Scientist: Which surface of the target, a DUF6894 domain-containing protein from Mesorhizobium, does this antibody Fv cover?

Target: MPRYFFDINANGRHTADEIGVNLNSPDDVRHAVSWTLTAIAMEAKQPGPRSYIASVRDEFGDVVYTATLTFTDTFDEARRLP

Starting Fv: VH: QVQLQESGPGLVKPSETLSLTCTVSGFSVSSYDNHWVRQAPGKGLEWLGVIYSDGSTDYNTPFTSRLTISVDTSKNQFSLKLSSVTAADTAVYYCARELHLALDHWGQGTLVTVSS VL: EIVLTQSPDFQSVTPKEKVTITCRASQSVGLNLHWYQQKPDQSPKLLIKHASLLASGIPSRFSGSGSGTDFTLTINSLEAEDAATYYCQQNFDAISTFGQGTKLEIK

The predicted pose of the binder on its target:
């Protein structure tokens, strides 16, 4: 079963994965990355724009998949004023 | 190779401060969120707290007045201090690294006994 | 605080049988639910992260499922070396918690 390593940059903080996960197909890689980024974003404690970039490496060290999750928001300032 | 190892006195007297150090290798202590977990003899795992990569901390509610977690980036270590210990604080203490929300590497654990 | 309740507390199991362990959270943790195996006199070892992602090096007989509040760890065809205590953990809230543990013994 192929092993993949998810290196993630969260708002400029980079973390490398040395353990990895075993996944059977390219669709499984895509779903696992989406799953992981969503889990991390749900834990985010700071408000405002956030950017999460995943780089998936195979066992040979080659990046075979990348994904980006961004969150942006806007308040309607007209509703704050009397 | 990612490794974490706990060190410190195995015996601490009641009312004193329990002090432990986790020495890490294979990664920079300031690049990951790092946790302390303990296990009383015959009991389950109890989460104590975390020190985040930015140096901030969160502590489990029963420990907020007694627990301090700190980091020494120059030594690649993070530490635990638990003040005013009693026999109830006797446990194996583990340090662990967080990767993508899960605790992917654990130290071997060190038994600390609180006894006169 | 998010309380994780495992079931059962203890189970004695025959080799090659299927084992199911549940973890129920007192409020939603999304996918932020992880499973650990702890053998006697050893440190915990990560088995499954994010409810269903099998950590590398873990045998494929282990699987996980669930989201929100209800989670399941399954061991298909139990092996003797699987005798251990199993813990779920949430890291969704600022204060992380573990379940009380499920001890598996081999008959």
């Amino acid at each position: 079963m192929p092993r993949y390593f998810f290196d993630i940059n969260a708002n400029g903080r980079h973390t490398a994965d040395e353990i990895g996960v075993n996944l059977n197909s390219p669709d499984d890689v895509r779903h696992a990355v989406s799953w992981t980024l969503t889990a991390i974003a749900m834990e985010a404690k700071q408000p405002g724009p956030r950017s999460y970039i995943a780089s998936v490496r195979d066992e040979f060290g080659d990046v075979v998949y990348t994904a980006t999750l961004t969150f942006t928001d806007t308040f309607d300032e007209a509703r704050r004023l009397p | 190779q990612v490794q974490l190892q706990e060190s410190g006195p195995g015996l601490v007297k009641p009312s004193e401060t329990l002090s432990l150090t986790c020495t890490v290798s294979g990664f920079s202590v300031s690049s990951y969120d790092n946790h302390w977990v303990r296990q009383a003899p015959g009991k389950g795992l109890e989460w104590l707290g975390v020190i985040y990569s930015d140096g901030s901390t969160d502590y489990n509610t029963p420990f907020t007045s007694r627990l301090t977690i700190s980091v020494d980036t120059s030594k690649n270590q993070f530490s635990l201090k638990l003040s005013s210990v009693t026999a109830a604080d006797t446990a194996v203490y583990y340090c662990a690294r967080e990767l993508h929300l899960a605790l992917d590497h654990w130290g071997q654990g060190t038994l600390v006994t609180v006894s006169s | 605080e998010i309380v994780l309740t495992q079931s059962p507390d203890f189970q004695s199991v025959t080799p090659k049988e299927k084992v199911t362990i549940t973890c129920r959270a007192s409020q939603s943790v999304g996918l932020n639910l992880h499973w650990y195996q702890q053998k006697p006199d050893q440190s915990p070892k990560l088995l499954i992260k994010h409810a269903s992602l099998l950590a590398s090096g873990i045998p494929s007989r282990f699987s996980g499922s669930g989201s929100g509040t209800d989670f399941t760890l399954t061991i298909n065809s139990l092996e003797a070396e699987d005798a251990a205590t199993y813990y779920c953990q949430q890291n969704f809230d600022a204060i992380s918690t573990f379940g009380q543990g499920t001890k598996l013994e081999i008959k």

Colleague: It covers a largely hydrophobic helix face around W35, A39 and I40, with E43 near its end, plus neighbouring strands and loops. Antibody residues are marked HC (heavy chain) or LC (light chain) and numbered sequentially along each chain; unmarked residues are the target's. All structures and binding effects here are computed, not measured. Each variant is compared with its parent, the best design so far.

Scientist: What does HC H100I do?

Colleague: Predicted binding is reduced. This CDR-H3 histidine lies against F6, I8 and I40 and hydrogen-bonds to the F6 backbone. Isoleucine's side chain cannot make that bond, but the variant has no reliable modelled placement, so the cause is uncertain.

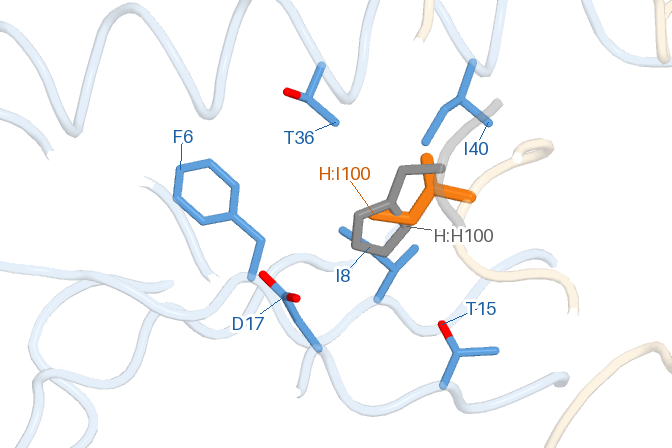
HC H100I, with the old side chain gray, the new one orange, and target residues including F6, I8 and I40 blue. These views use one predicted model apiece and draw its polar contacts as dashes; a bond that most other predictions lack is treated as absent in the text.

Scientist: And HC D104I/LC L53V?

Colleague: That is a predicted loss. In the parent, HC D104 touches I19 and LC L53 touches A32. The variant's structure is too uncertain to interpret, and neither mutation can be blamed alone.

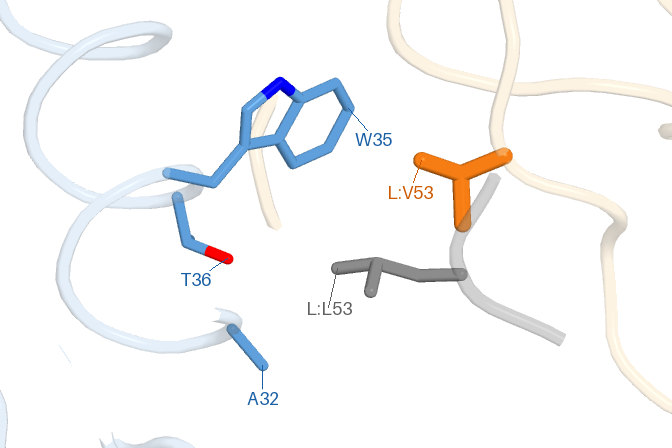
LC L53V beside target A32, W35 and T36.

Scientist: What about LC H50S?

Colleague: Predicted binding is unchanged. In CDR-L2, serine gives up histidine's contacts with T36 and A39 and a backbone hydrogen bond to W35. A new backbone bond between LC L54 and N22 may compensate.

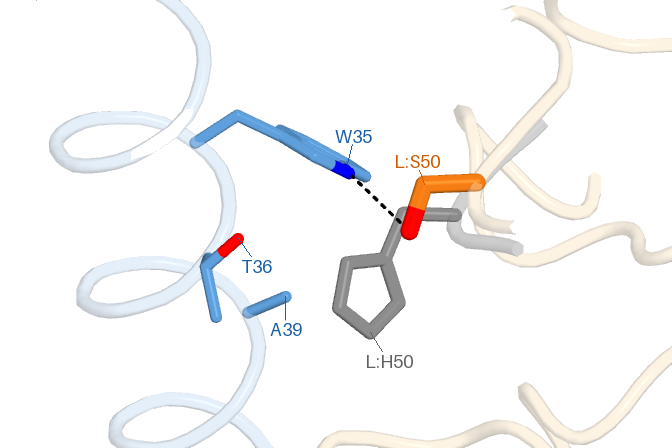
LC H50S with target W35, T36 and A39.

Scientist: How does LC S52I fare?

Colleague: It is a predicted gain and becomes the parent. Both side chains touch W35, but isoleucine plausibly offers the indole ring more nonpolar surface. Elsewhere, LC L31 replaces LC F92 against M42, and HC H100 loses its bond to F6.

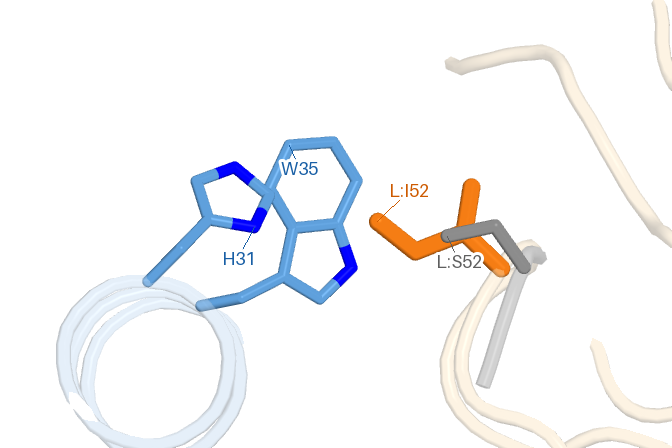
LC S52I near target H31 and W35.

Scientist: What happens with LC F92K?

Colleague: Computed binding goes up, and the mutation is kept. In this parent, the CDR-L3 phenylalanine rests against E43. Lysine preserves that contact and adds a salt bridge, so a positive charge probably suits this acidic neighbour better.

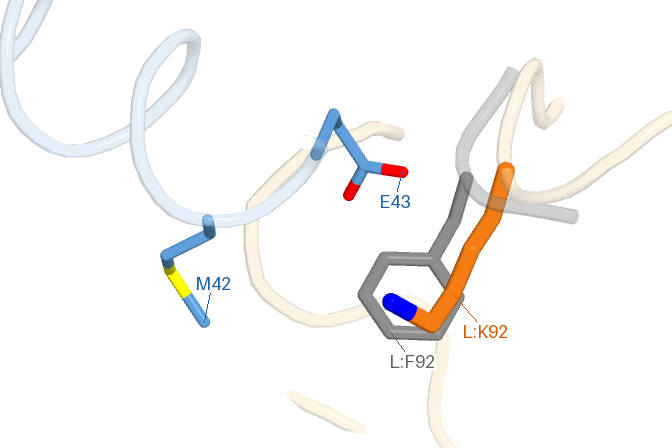
LC F92K alongside target M42 and E43.

Scientist: And HC L101M?

Colleague: It is predicted to be strongly deleterious. Methionine meets A39, I40 and E43 just as leucine does, while LC N32 loses its hydrogen bond to E43 and HC S53 its packing against R13. Branched leucine may fit the helix better, though the contacts hardly explain so large a drop.

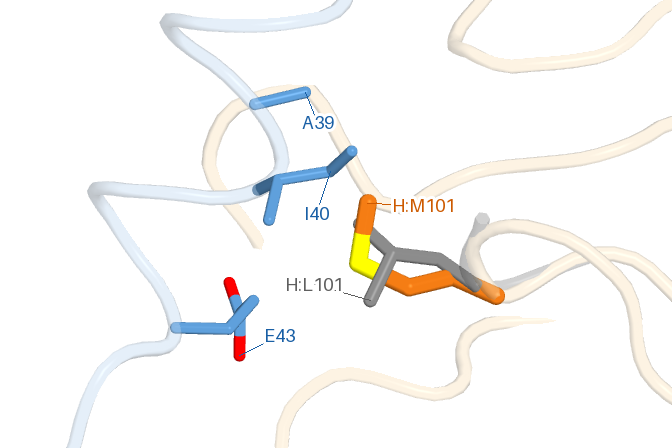
HC L101M facing target A39, I40 and E43.

Scientist: What comes of LC L54S?

Colleague: It is predicted to be neutral, so the parent stays. Leucine only grazes V21 and N22. With serine, both this position and LC A55 form backbone hydrogen bonds to N22, without evident benefit.

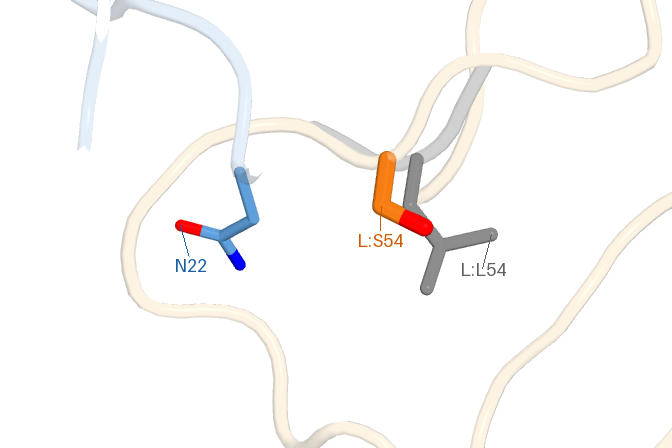
LC L54S next to target N22.

Scientist: How about LC H50L/L54Q?

Colleague: Predicted binding is improved, and both are carried forward. LC L50 retains histidine's contacts and adds packing against W35, while LC Q54 touches N22 and bonds to it through backbone and side chain. HC H100 regains its F6 bond amid other shifts, and HC D33 loses its salt bridge to R13. Nonpolar cover for the helix and a polar partner for the loop could each help, but their shares are unresolved.

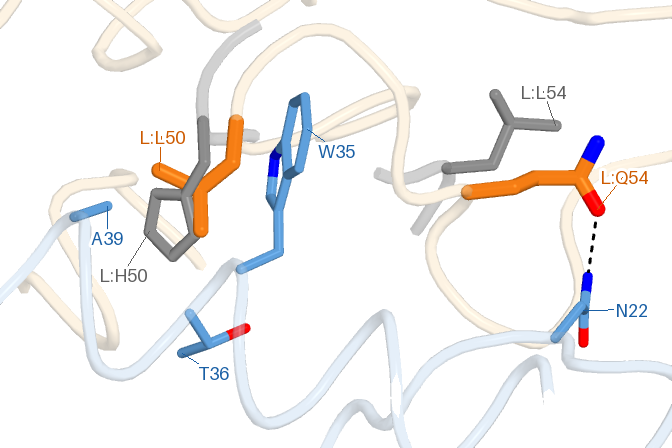
LC H50L/L54Q among target N22, W35, T36 and A39.

Scientist: What is the effect of HC R97K/LC N32Q?

Colleague: Computed binding goes down sharply. Lysine, though still positive, fails to keep arginine's salt bridge to E18, and the longer glutamine loses asparagine's hydrogen bond to E43. LC K92 and LC D93 also lose contacts with E43. Precise reach may matter at either site.

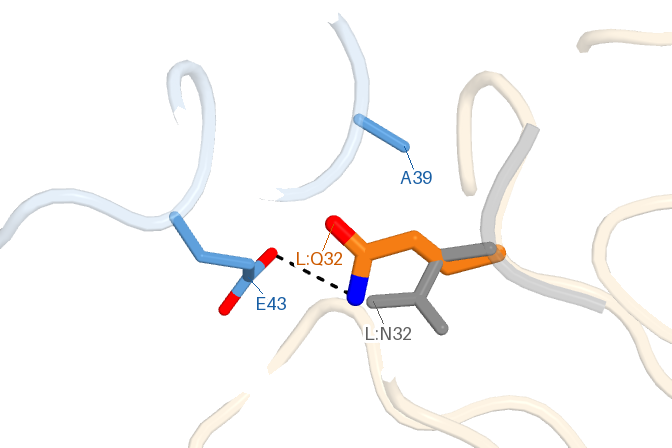
LC N32Q with target A39 and E43.

Scientist: And HC S31D?

Colleague: It is predicted to be tolerated, with no gain. This CDR-H1 position bonds to R13 through its backbone, which aspartate does too. HC H100 meanwhile trades its F6 bond for one to T15.

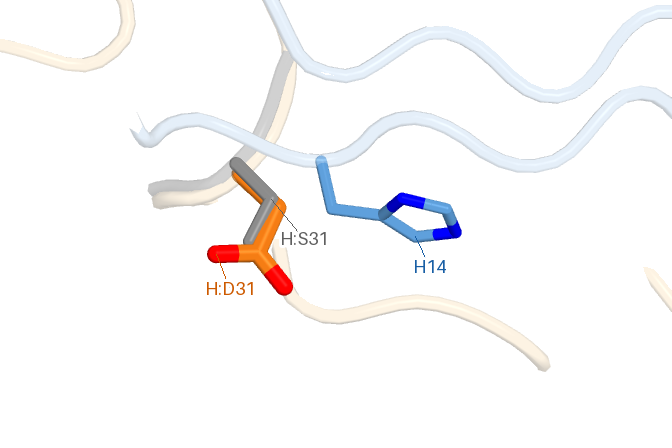
HC S31D beside target H14.

Scientist: What does HC D58Y/H100V give?

Colleague: A large predicted loss. HC D58 in CDR-H2 only brushes K45, whereas HC H100 bonds to F6 and nestles among F6, I8, D17 and T36. Given HC H100I, losing histidine is the likelier cause, but the mutations come together and the variant cannot be placed reliably.

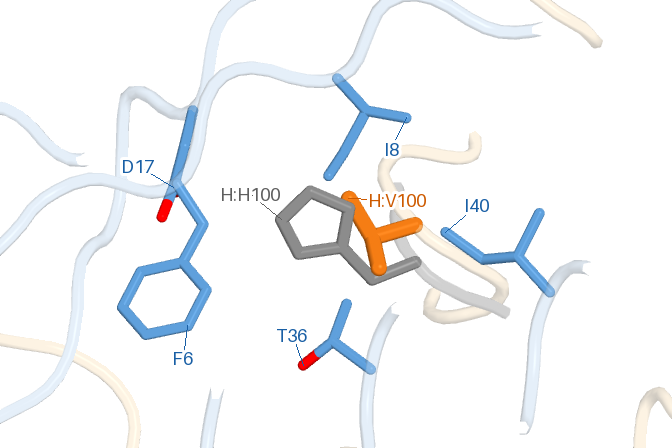
HC H100V amid target F6, I8, D17, T36 and I40.

Scientist: How does LC A55L compare?

Colleague: It is predicted to be beneficial and joins the parent. Leucine keeps the backbone bond to N22 and reaches I19, which alanine does not. LC S56 also gains contact with I19 as HC D104 loses it. Covering this hydrophobic loop residue probably accounts for the gain.

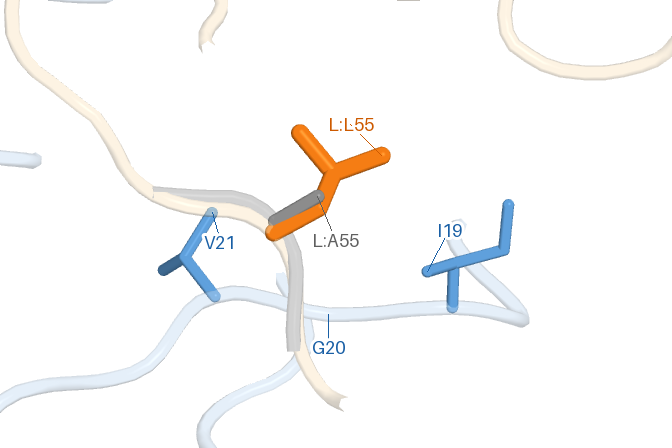
LC A55L near target I19, G20 and V21.

Scientist: What about LC Q54T?

Colleague: Computed binding holds steady, and glutamine stays. Threonine retains the backbone bond to N22 but drops the side-chain bond, suggesting that the latter contributes little.

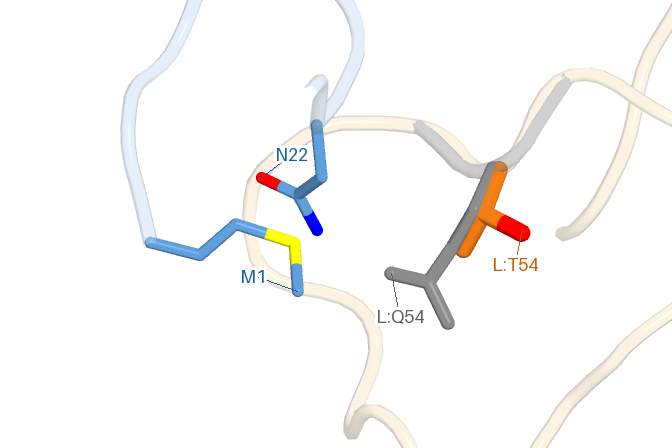
LC Q54T with target M1 and N22.

Scientist: And HC R97E?

Colleague: It is predicted to be severely damaging. The salt bridge from the base of CDR-H3 to E18 disappears, as do the HC V2 contact with E18 and the LC N32 bond to E43. Charge reversal may contribute, but lysine also lost the bridge in the paired variant, so arginine's shape probably matters too.

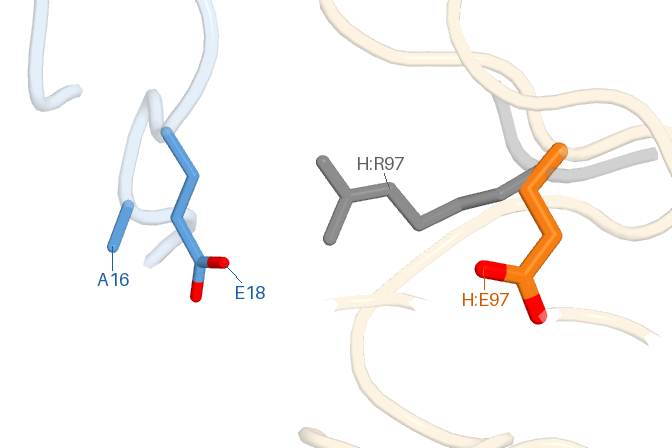
HC R97E alongside target A16 and E18.

Scientist: What happens with HC D33E/LC I52Y?

Colleague: Predicted binding is about the same, so neither is kept. Glutamate forms a salt bridge with R13, which aspartate scarcely reaches in this parent. Tyrosine lies against W35 as isoleucine does, but LC L53 loses its contact there. The effects may be small or may cancel.

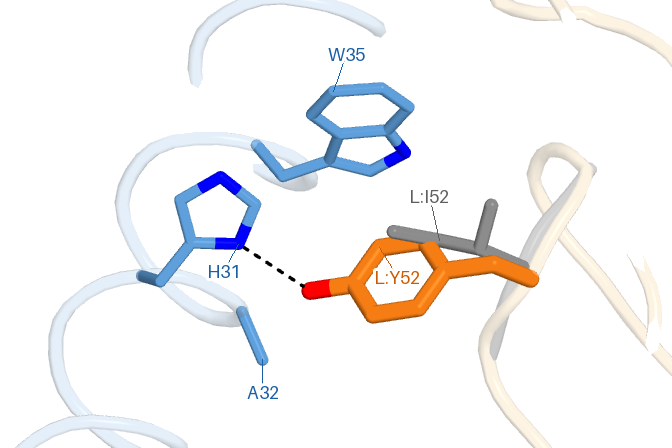
LC I52Y beside target H31, A32 and W35.

Scientist: How does LC L31H do?

Colleague: It is predicted to be neutral. Histidine in CDR-L1 keeps leucine's contacts with W35 and A39 and adds a hydrogen bond to the W35 backbone. The cost of burying a polar ring, or contacts lost elsewhere with T36 and N22, may offset that bond.

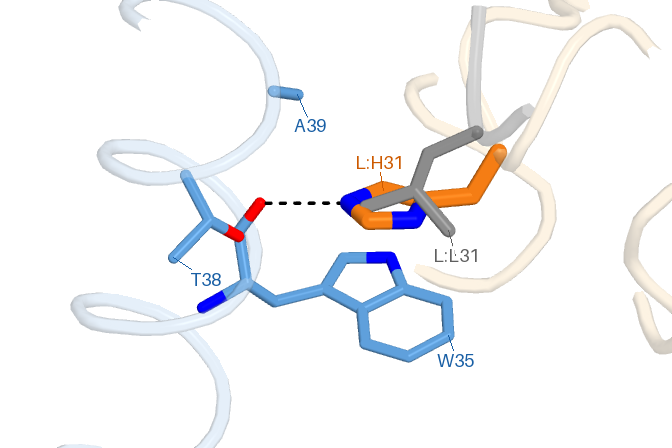
LC L31H facing target W35, T38 and A39.

Scientist: Which design ranks highest overall?

Colleague: The one carrying LC H50L/S52I/L54Q/A55L/F92K, with HC unchanged. Its predicted binding is far better than the starting design's, and its interface is modelled with confidence.

Final Fv: VH: QVQLQESGPGLVKPSETLSLTCTVSGFSVSSYDNHWVRQAPGKGLEWLGVIYSDGSTDYNTPFTSRLTISVDTSKNQFSLKLSSVTAADTAVYYCARELHLALDHWGQGTLVTVSS VL: EIVLTQSPDFQSVTPKEKVTITCRASQSVGLNLHWYQQKPDQSPKLLIKLAILQLSGIPSRFSGSGSGTDFTLTINSLEAEDAATYYCQQNKDAISTFGQGTKLEIK

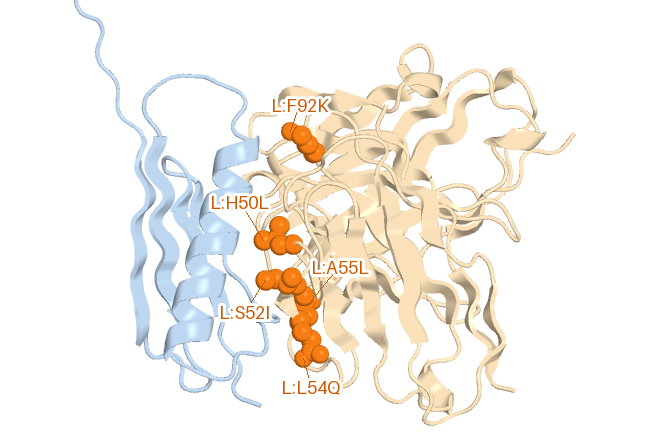
The whole final complex, with the target pale blue, the binder pale orange, and side chains that differ from the start as orange spheres.

Scientist: So what does this target want from a binder?

Colleague: The predictions favor preserving the CDR-H3 core: arginine at HC 97 to pair with E18, histidine at HC 100 among F6, I8 and I40, and leucine at HC 101 against the helix. Around it, they favor hydrophobic side chains at LC 52 on W35 and LC 55 on I19, plus leucine at LC 50 together with glutamine at LC 54, where threonine also serves. Near E43, they favor lysine over phenylalanine at LC 92, although its salt bridge is absent from the final model, and possibly keeping asparagine at LC 32.

They argue against replacing the core residues, even with similar side chains, and against combining HC D104I with LC L53V. Extra hydrogen bonds or salt bridges around N22, W35 and R13 do not reliably raise predicted binding, whereas fuller nonpolar cover of W35 and I19 tends to accompany the gains.